# Nanobody substitutions against a DUF4377 domain

The site on this DUF4377 domain-containing protein from Bacteroidota mixed greasy side chains with polar groups, spread mainly over strands and loops. A nanobody had to cover the former while leaving the latter with hydrogen-bond partners.

Target sequence: MKTIGILLLTVLLFSCSADDAQVTSEEVTLFVNHYKTTSVVNGTSLLIQENAAIGTTEFQKTPSINGFTFEPGFTYTLNAKKTITENAGTNATTTSYELISIEAQNEVDPAATFTVPLARFVNGLGYVSWLVGNQQTGFVLSNEITIDCGTLCPSLESVHANQEIATGVFIHGEEGIYQLQELY

Starting nanobody: EVQLQASGGGFVQPGGSLRLSCAASGYIPSDYLIGWFRQAPGKEREFVSAIGWDDSGTTYYADSVKGRFTISRDNSKNTVYLQMNSLRAEDTATYYCAPLKRFGPGGGFLFLGYWGQGTQVTVSS

Co-folded model of the target and the binder:
């Protein structure tokens, strides 16, 4: 027995210029990379590639995909609904993604490394950091992703003390933890 | 926990003006700043302006907007404003507001994450 409720997604399409909001939708294929990176506006972001961009070297950043629970350490191939909303009255354009189905999920090599910016200088503002915490409380990226700093905890602490631009080289740990391998 | 909502974007001619609003819900600690950031299509996000929530209310501006944009706050409305004057085509972008926190005696800041959707500003003749 199981009746899976069919979610009938009705989308209203307005394809002409108007003073009101225009909403367009299409199905897209998304590749989702196995780690989140830091993002100036969002704190963290997923790394995605859409349709023909899949397999290239460039990634887009998106904060989320509705209905999708990301698990660090896996790459995904998704079918997703891309919705673009254009509001002529406010001249606002937003893009969102909603999960339709997961077509593939592949665990990456646990030794695979990836890099994430931790701190940089920003014109007009000065030194900025995504690192929260210290050696005693532990380090967290953007209040979200726990860092296991291993033998590099003192070096990570000094990033704030010396206002250093910093990038971390990580591997995936258990439970979505980023295990720090190198700091530069 | 602070939640922020940007609004006030629109379509304007070069040389025109707009005022953006960033309404905060919840308590804003005195060691926070509220900052404006922008992203044009195909470009990296960049810092625009920020204002501290402490008594001094120190303001910060990117070089590209200094003299044209003015950031301010209204404590009674828990709101930050960005007055944008002498707008240029290169100011066209989605504008976001986000909180920052001061840390350490060195005076650095922490990004605290994304707090809302942006508002579009389009400068075109």
């Amino acid at each position: 027995m199981k009746t899976i409720g069919i979610l009938l997604l009705t989308v209203l399409l307005f394809s002409c210029s108007a003073d009101d909001a225009q909403v367009t939708s299409e199905e897209v294929t998304l590749f989702v990379n196995h780690y989140k990176t830091t993002s100036v506006v969002n704190g963290t972001s997923l790394l995605i590639q859409e349709n023909a961009a899949i397999g290239t070297t460039e990634f887009q950043k998106t904060p989320s995909i509705n209905g999708f629970t990301f698990e660090p350490g896996f790459t995904y191939t998704l079918n997703a609904k891309k919705t673009i909303t254009e509001n002529a009255g406010t001249n606002a354009t937003t893009t969102s993604y909603e999960l339709i189905s997961i077509e593939a999920q592949n665990e990456v090599d646990p030794a695979a490394t990836f890099t994430v910016p931790l701190a940089r200088f920003v014109n007009g503002l000065g030194y900025v950091s995504w690192l929260v915490g210290n050696q005693q409380t532990g380090f967290v990226l953007s209040n979200e992703i726990t860092i296991d700093c291993g033998t590099l905890c003192p070096s990570l602490e000094s990033v704030h003390a010396n206002q250093e631009i910093a990038t971390g080289v990580f591997i995936h740990g258990e439970e979505g933890i980023y295990q720090l391998q190198e700091l530069y | 926990e602070v939640q922020l909502q940007a609004s006030g974007g629109g379509f304007v001619q070069p040389g025109g003006s707009l005022r953006l609003s960033c309404a905060a819900s919840g308590y804003i600690p005195s060691d926070y700043l509220i900052g404006w950031f922008r992203q044009a299509p195909g470009k990296e996000r960049e810092f625009v302006s920020a204002i501290g929530w402490d008594d001094s209310g120190t303001t910060y501006y990117a070089d590209s907007v200094k003299g044209r944009f003015t950031i301010s706050r209204d404590n009674s409305k828990n709101t930050v404003y960005l007055q944008m004057n002498s707008l240029r085509a290169e100011d066209t972008a989605t504008y976001y507001c986000a909180p920052l926190k001061r840390f350490g005696p060195g005076g650095g800041f922490l990004f605290l994450g994304y707090w809302g959707q942006g508002t579009q500003v389009t400068v075109s003749s």

All structures and binding effects here were computed, and none was measured. Numbering is sequential along each chain, with no antibody scheme applied.

Initially, the binder's framework met target V40, V41 and the V122–L125 stretch, while its CDR3 loop ran along target Y127–L131. Each mutant was compared with the parent sequence, meaning the best design up to that point.

## 1. L110P

Benchmarked against the parent sequence, L110P ranked lower for predicted binding. The CDR3 leucine had rested against target S129 and L131, and the mutant could not be placed reliably. Proline may have distorted the backbone between binder F109 and F111, both hydrogen-bonded to the target's strand.

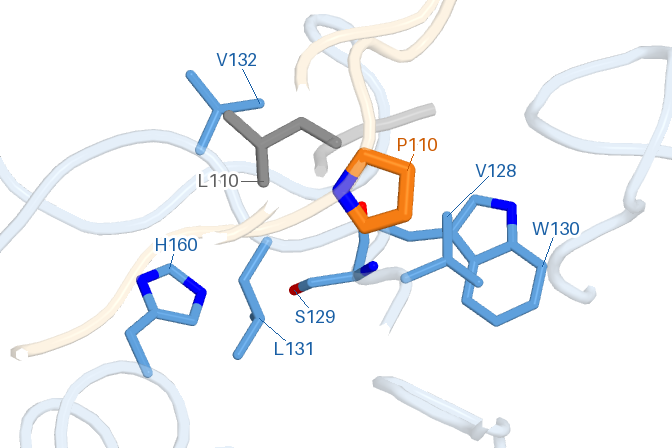
L110P overlaid on the parent pose near target S129 and L131, with the old side chain gray, the new one orange and target residues blue. Each close-up shows one of several predicted models, with close polar atoms joined by dashes; the text follows the consensus of the predictions, so the two can differ.

## 2. F111H

For F111H, the predicted outcome was a loss of affinity. This CDR3 phenylalanine had lain against target V40, V128 and W130. Histidine kept the backbone bond to S129, reached N42 and G43, and hydrogen-bonded to the V40 backbone, but lost V128. The new bond apparently did not repay putting a polar ring in greasy surroundings.

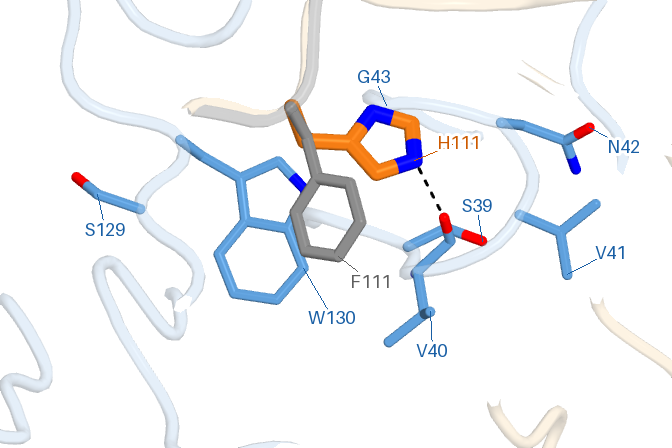
F111H beside target V40, N42, G43 and W130.

## 3. Y114K

Y114K weakened predicted affinity for the target. The CDR3 tyrosine had only grazed target V41, yet with lysine no lasting contact formed and the binder shifted. The ring may have helped support the loop.

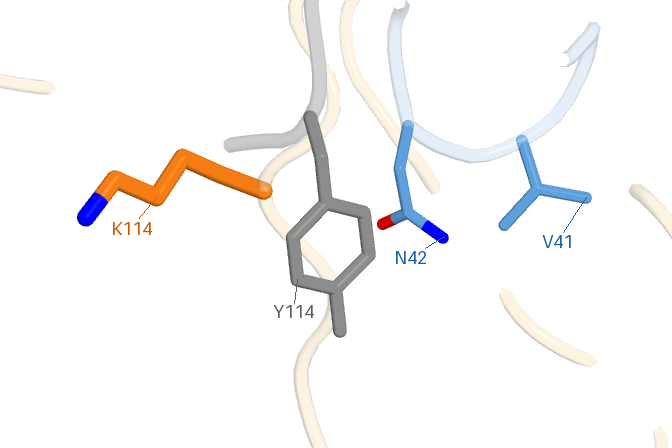
Y114K near target V41 and N42.

## 4. F111T

F111T fell below the parent sequence in predicted binding. No dependable binding geometry emerged. Small, polar threonine probably could not fill the space among target V40, V128 and W130.

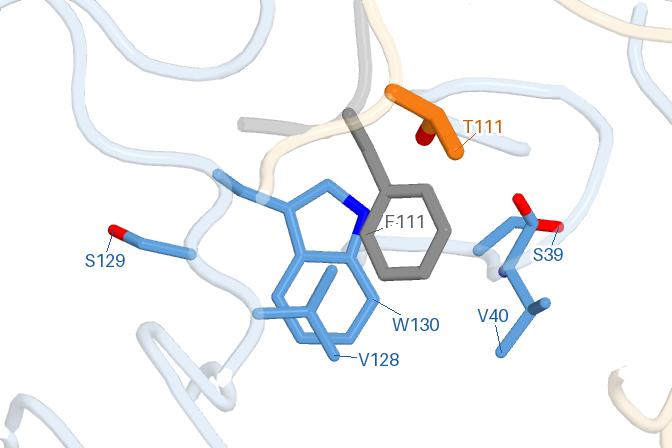
F111T overlaid on the parent pose near target V40, V128 and W130.

## 5. Y114Q

A loss of affinity was also predicted for Y114Q. Glutamine gave up the light touch on target V41, and the binder again moved. Because glutamine is neutral, lysine's charge was unlikely to be the whole explanation for the earlier loss.

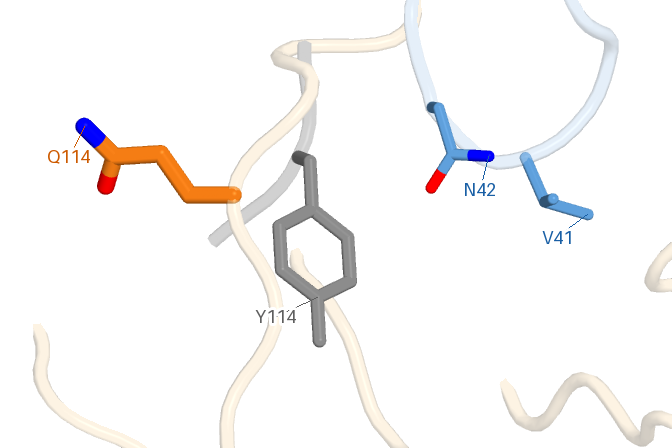
Y114Q near target V41 and N42.

## 6. L100G

L100G sharply weakened predicted affinity. The CDR3 leucine had leaned on target L125, and the mutant's placement was uncertain. Glycine would both remove that nonpolar contact and loosen the loop.

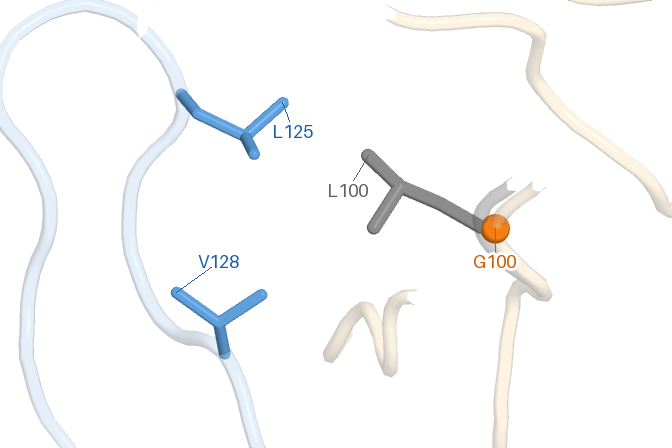
L100G overlaid on the parent pose near target L125 and V128.

## 7. L100R

Against the parent sequence, L100R ranked far lower for predicted binding. It too lacked a trustworthy pose. Arginine supplied bulk, but its charge was presumably a poor partner for target L125.

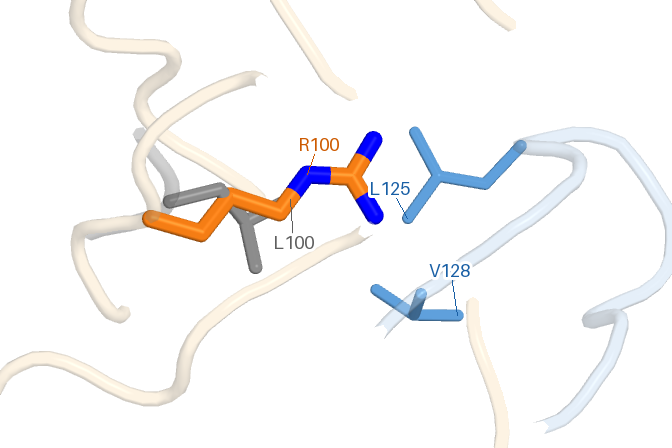
L100R overlaid on the parent pose near target L125 and V128.

## 8. F111N

For F111N, the prediction was a large loss of affinity. The model settled on no clear arrangement. A short, polar amide seemed ill suited to replace a ring against target V40, V128 and W130.

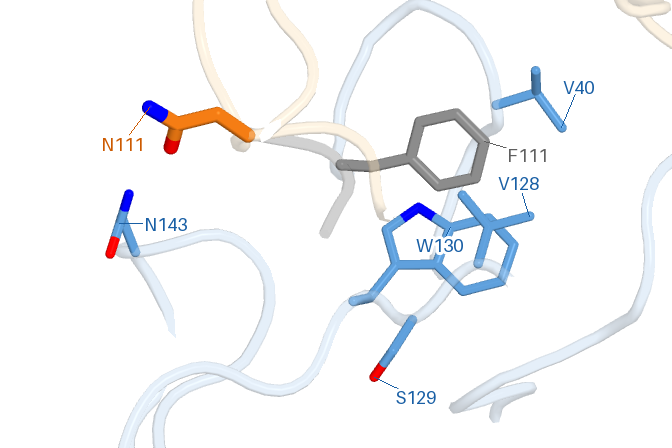
F111N overlaid on the parent pose near target V40, V128 and W130.

## 9. L100W

L100W reduced predicted affinity, though less severely than glycine or arginine. Its pose was also unresolved. Together, these mutants suggested that the spot beside target L125 needed leucine's size and shape as well as its greasiness.

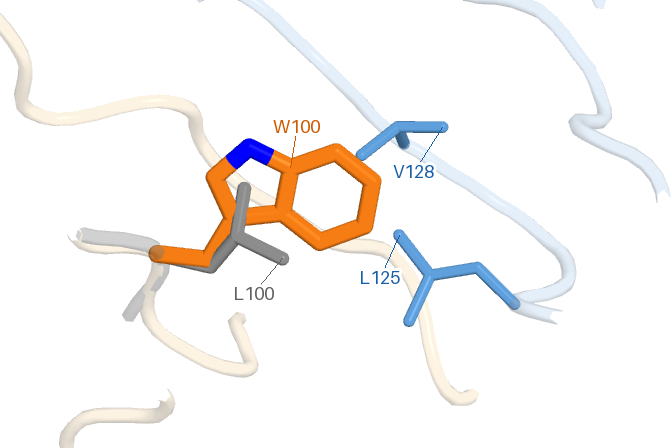
L100W overlaid on the parent pose near target L125 and V128.

## 10. G113N

G113N ranked above the parent sequence for predicted binding. The CDR3 glycine had merely brushed target V41, N42 and G43, whereas asparagine hydrogen-bonded to target E144. Its amide plausibly suited this polar edge and may also have steadied the loop. G113N was carried forward in the parent sequence.

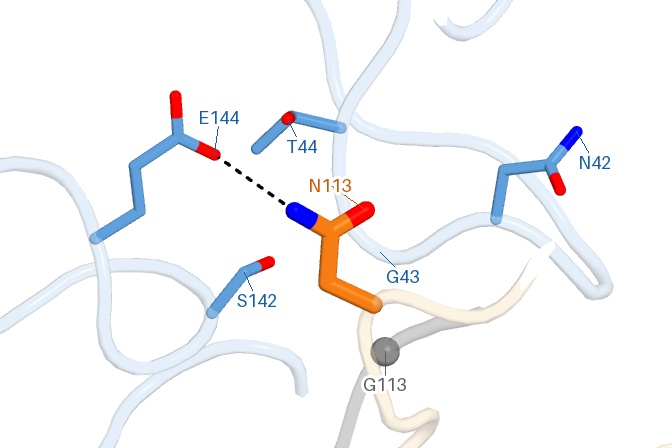
G113N among target N42, G43, S142 and E144.

## 11. F111T with N113

Retested on the updated parent sequence, F111T gave a large predicted loss of affinity. Threonine left target V40, V128 and W130, instead touching V41 and hydrogen-bonding to its backbone. Binder W115 also met V41. These additions seemed a poor exchange for the nonpolar cluster.

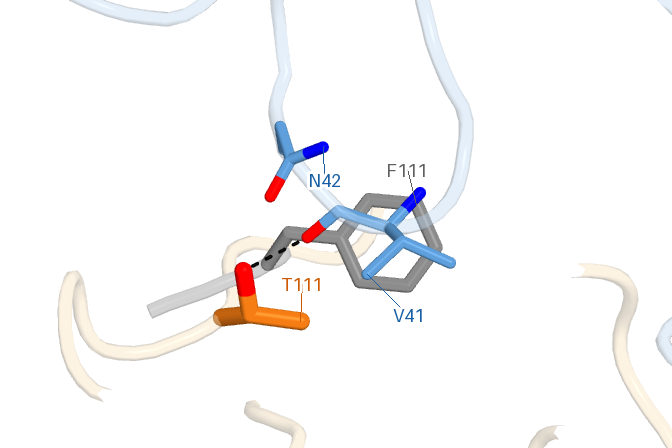
F111T near target V41 and N42, with the parent overlaid on the mutant's pose.

## 12. F111M

F111M left predicted affinity about as it was. Methionine reached target V40, V128 and W130 and made a backbone bond with S129. A long, flexible, nonpolar chain could apparently stand in for the ring, but the parent sequence kept F111.

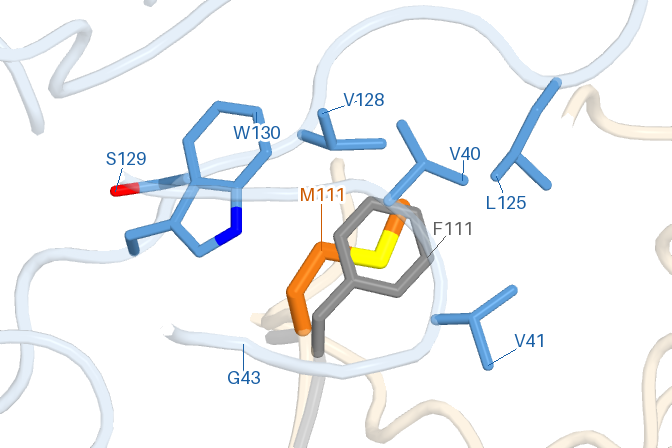
F111M against target V40, V128, S129 and W130.

## 13. F103L

Compared with the parent sequence, F103L ranked higher for predicted binding. The CDR3 phenylalanine had touched target Y127, S129 and H160, while leucine kept only Y127. The contacts did not explain the gain, though a smaller side chain may have let the loop settle better. L103 joined N113 in the parent sequence.

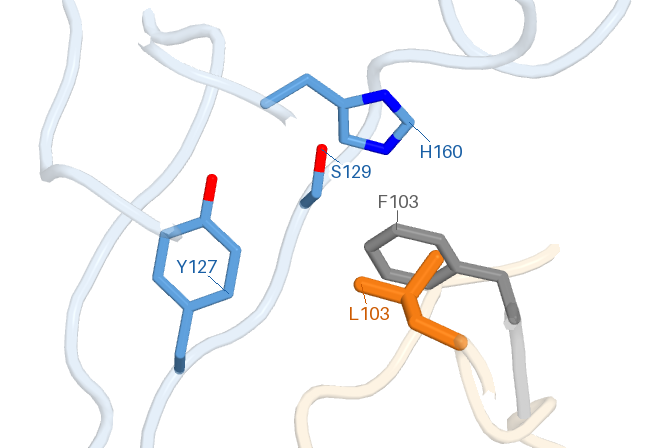
F103L near target Y127, S129 and H160.

## 14. Y114G

The predicted outcome for Y114G was a loss of affinity. By now the tyrosine's backbone was hydrogen-bonded to target V41 and N42. Glycine held neither bond, although binder W115 gained contact with V41. The side chain probably helped position its own backbone.

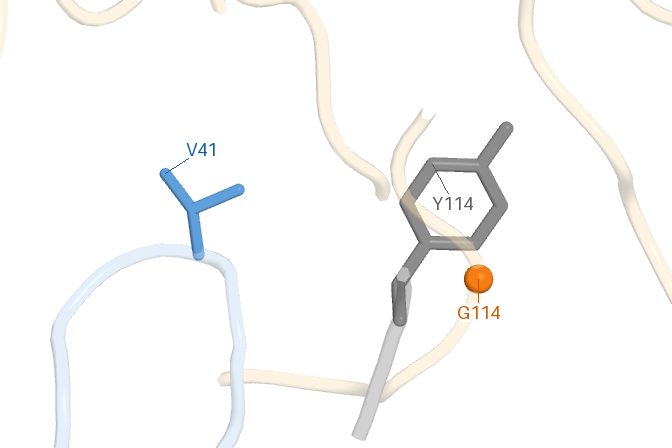
Y114G near target V41.

## 15. F111L

F111L weakened predicted affinity. Leucine kept the contacts with target V40, V128 and W130 and the backbone bond to S129, so no missing partner explained the loss. Its shorter, branched shape may have filled the space less well than phenylalanine or methionine.

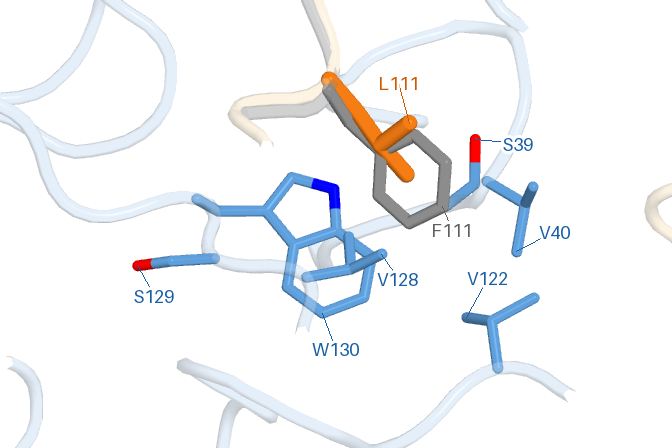
F111L against target V40, V128, S129 and W130.

## 16. Y114T

Y114T ranked below the parent sequence for predicted binding. Threonine only skimmed target V41, and the backbone bonds to V41 and N42 disappeared. A hydroxyl without the ring was apparently not enough.

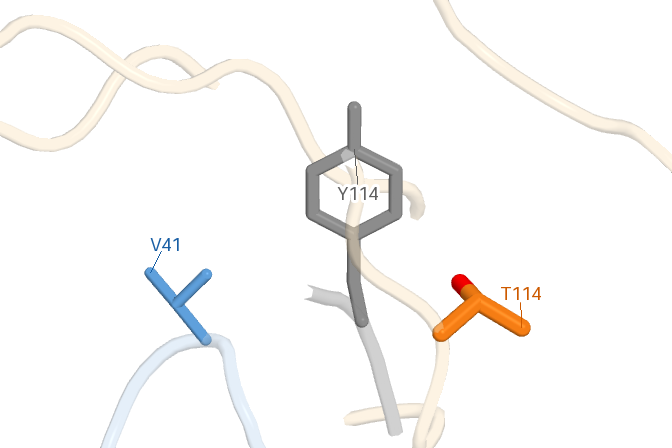
Y114T near target V41.

## 17. F109A

For F109A, a loss of affinity was predicted. Alanine preserved this CDR3 position's backbone bonds to target Y127 and S129 but lost the ring's contacts with L125 and V128. Binder R45 also lost touch with target V41. Strand pairing seemed to need nonpolar support.

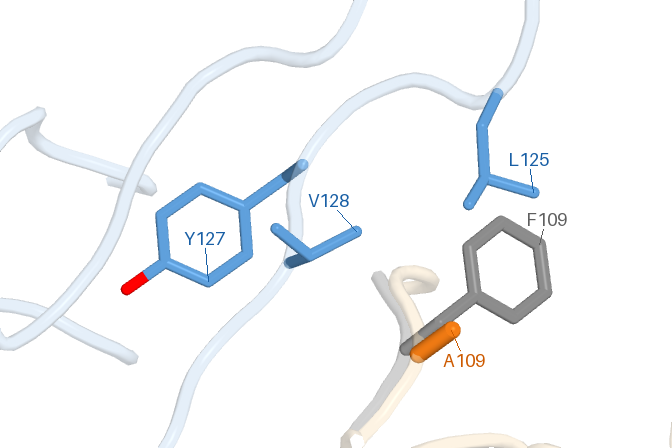
F109A near target L125, Y127 and V128.

## The resulting design

The best design carried G113N and F103L and ranked far above the start for predicted binding, with a moderately confident interface.

Final nanobody: EVQLQASGGGFVQPGGSLRLSCAASGYIPSDYLIGWFRQAPGKEREFVSAIGWDDSGTTYYADSVKGRFTISRDNSKNTVYLQMNSLRAEDTATYYCAPLKRLGPGGGFLFLNYWGQGTQVTVSS

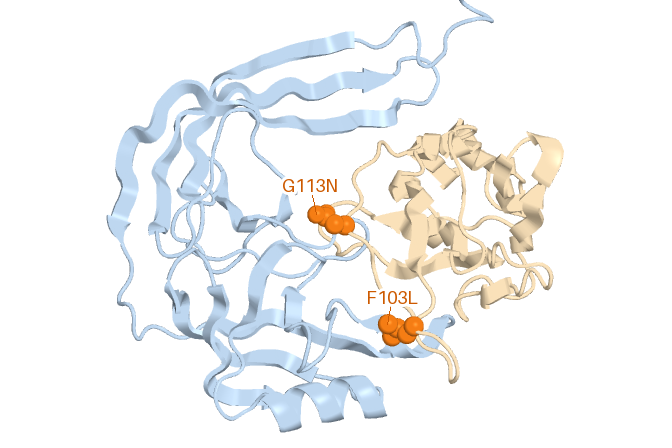
The final complex, with the target pale blue, the binder pale orange and the substituted side chains as orange spheres.

## What the predictions favored

The predictions favored backbone pairing with target Y127 and S129, supported by well-fitted nonpolar side chains. On the binder, that meant leucine at 100, which began beside target L125, phenylalanine at 109 over L125 and V128, and phenylalanine or methionine at 111 against V40, V128 and W130.

At the edges, leucine was preferred to phenylalanine at binder 103, and tyrosine at 114 outperformed every replacement tried. Asparagine beat glycine at 113, although in the final model it lay against target N42 without the E144 bond. Framework contacts went untested, including binder F37 and R45 on target V40 and V41, F47 and Y60 on L125, and D63 on N123.

The predictions argued against proline at binder 110, polar residues or leucine at 111, alanine at 109, and tiny, charged or oversized residues at 100. New hydrogen bonds did not make up for lost nonpolar fit.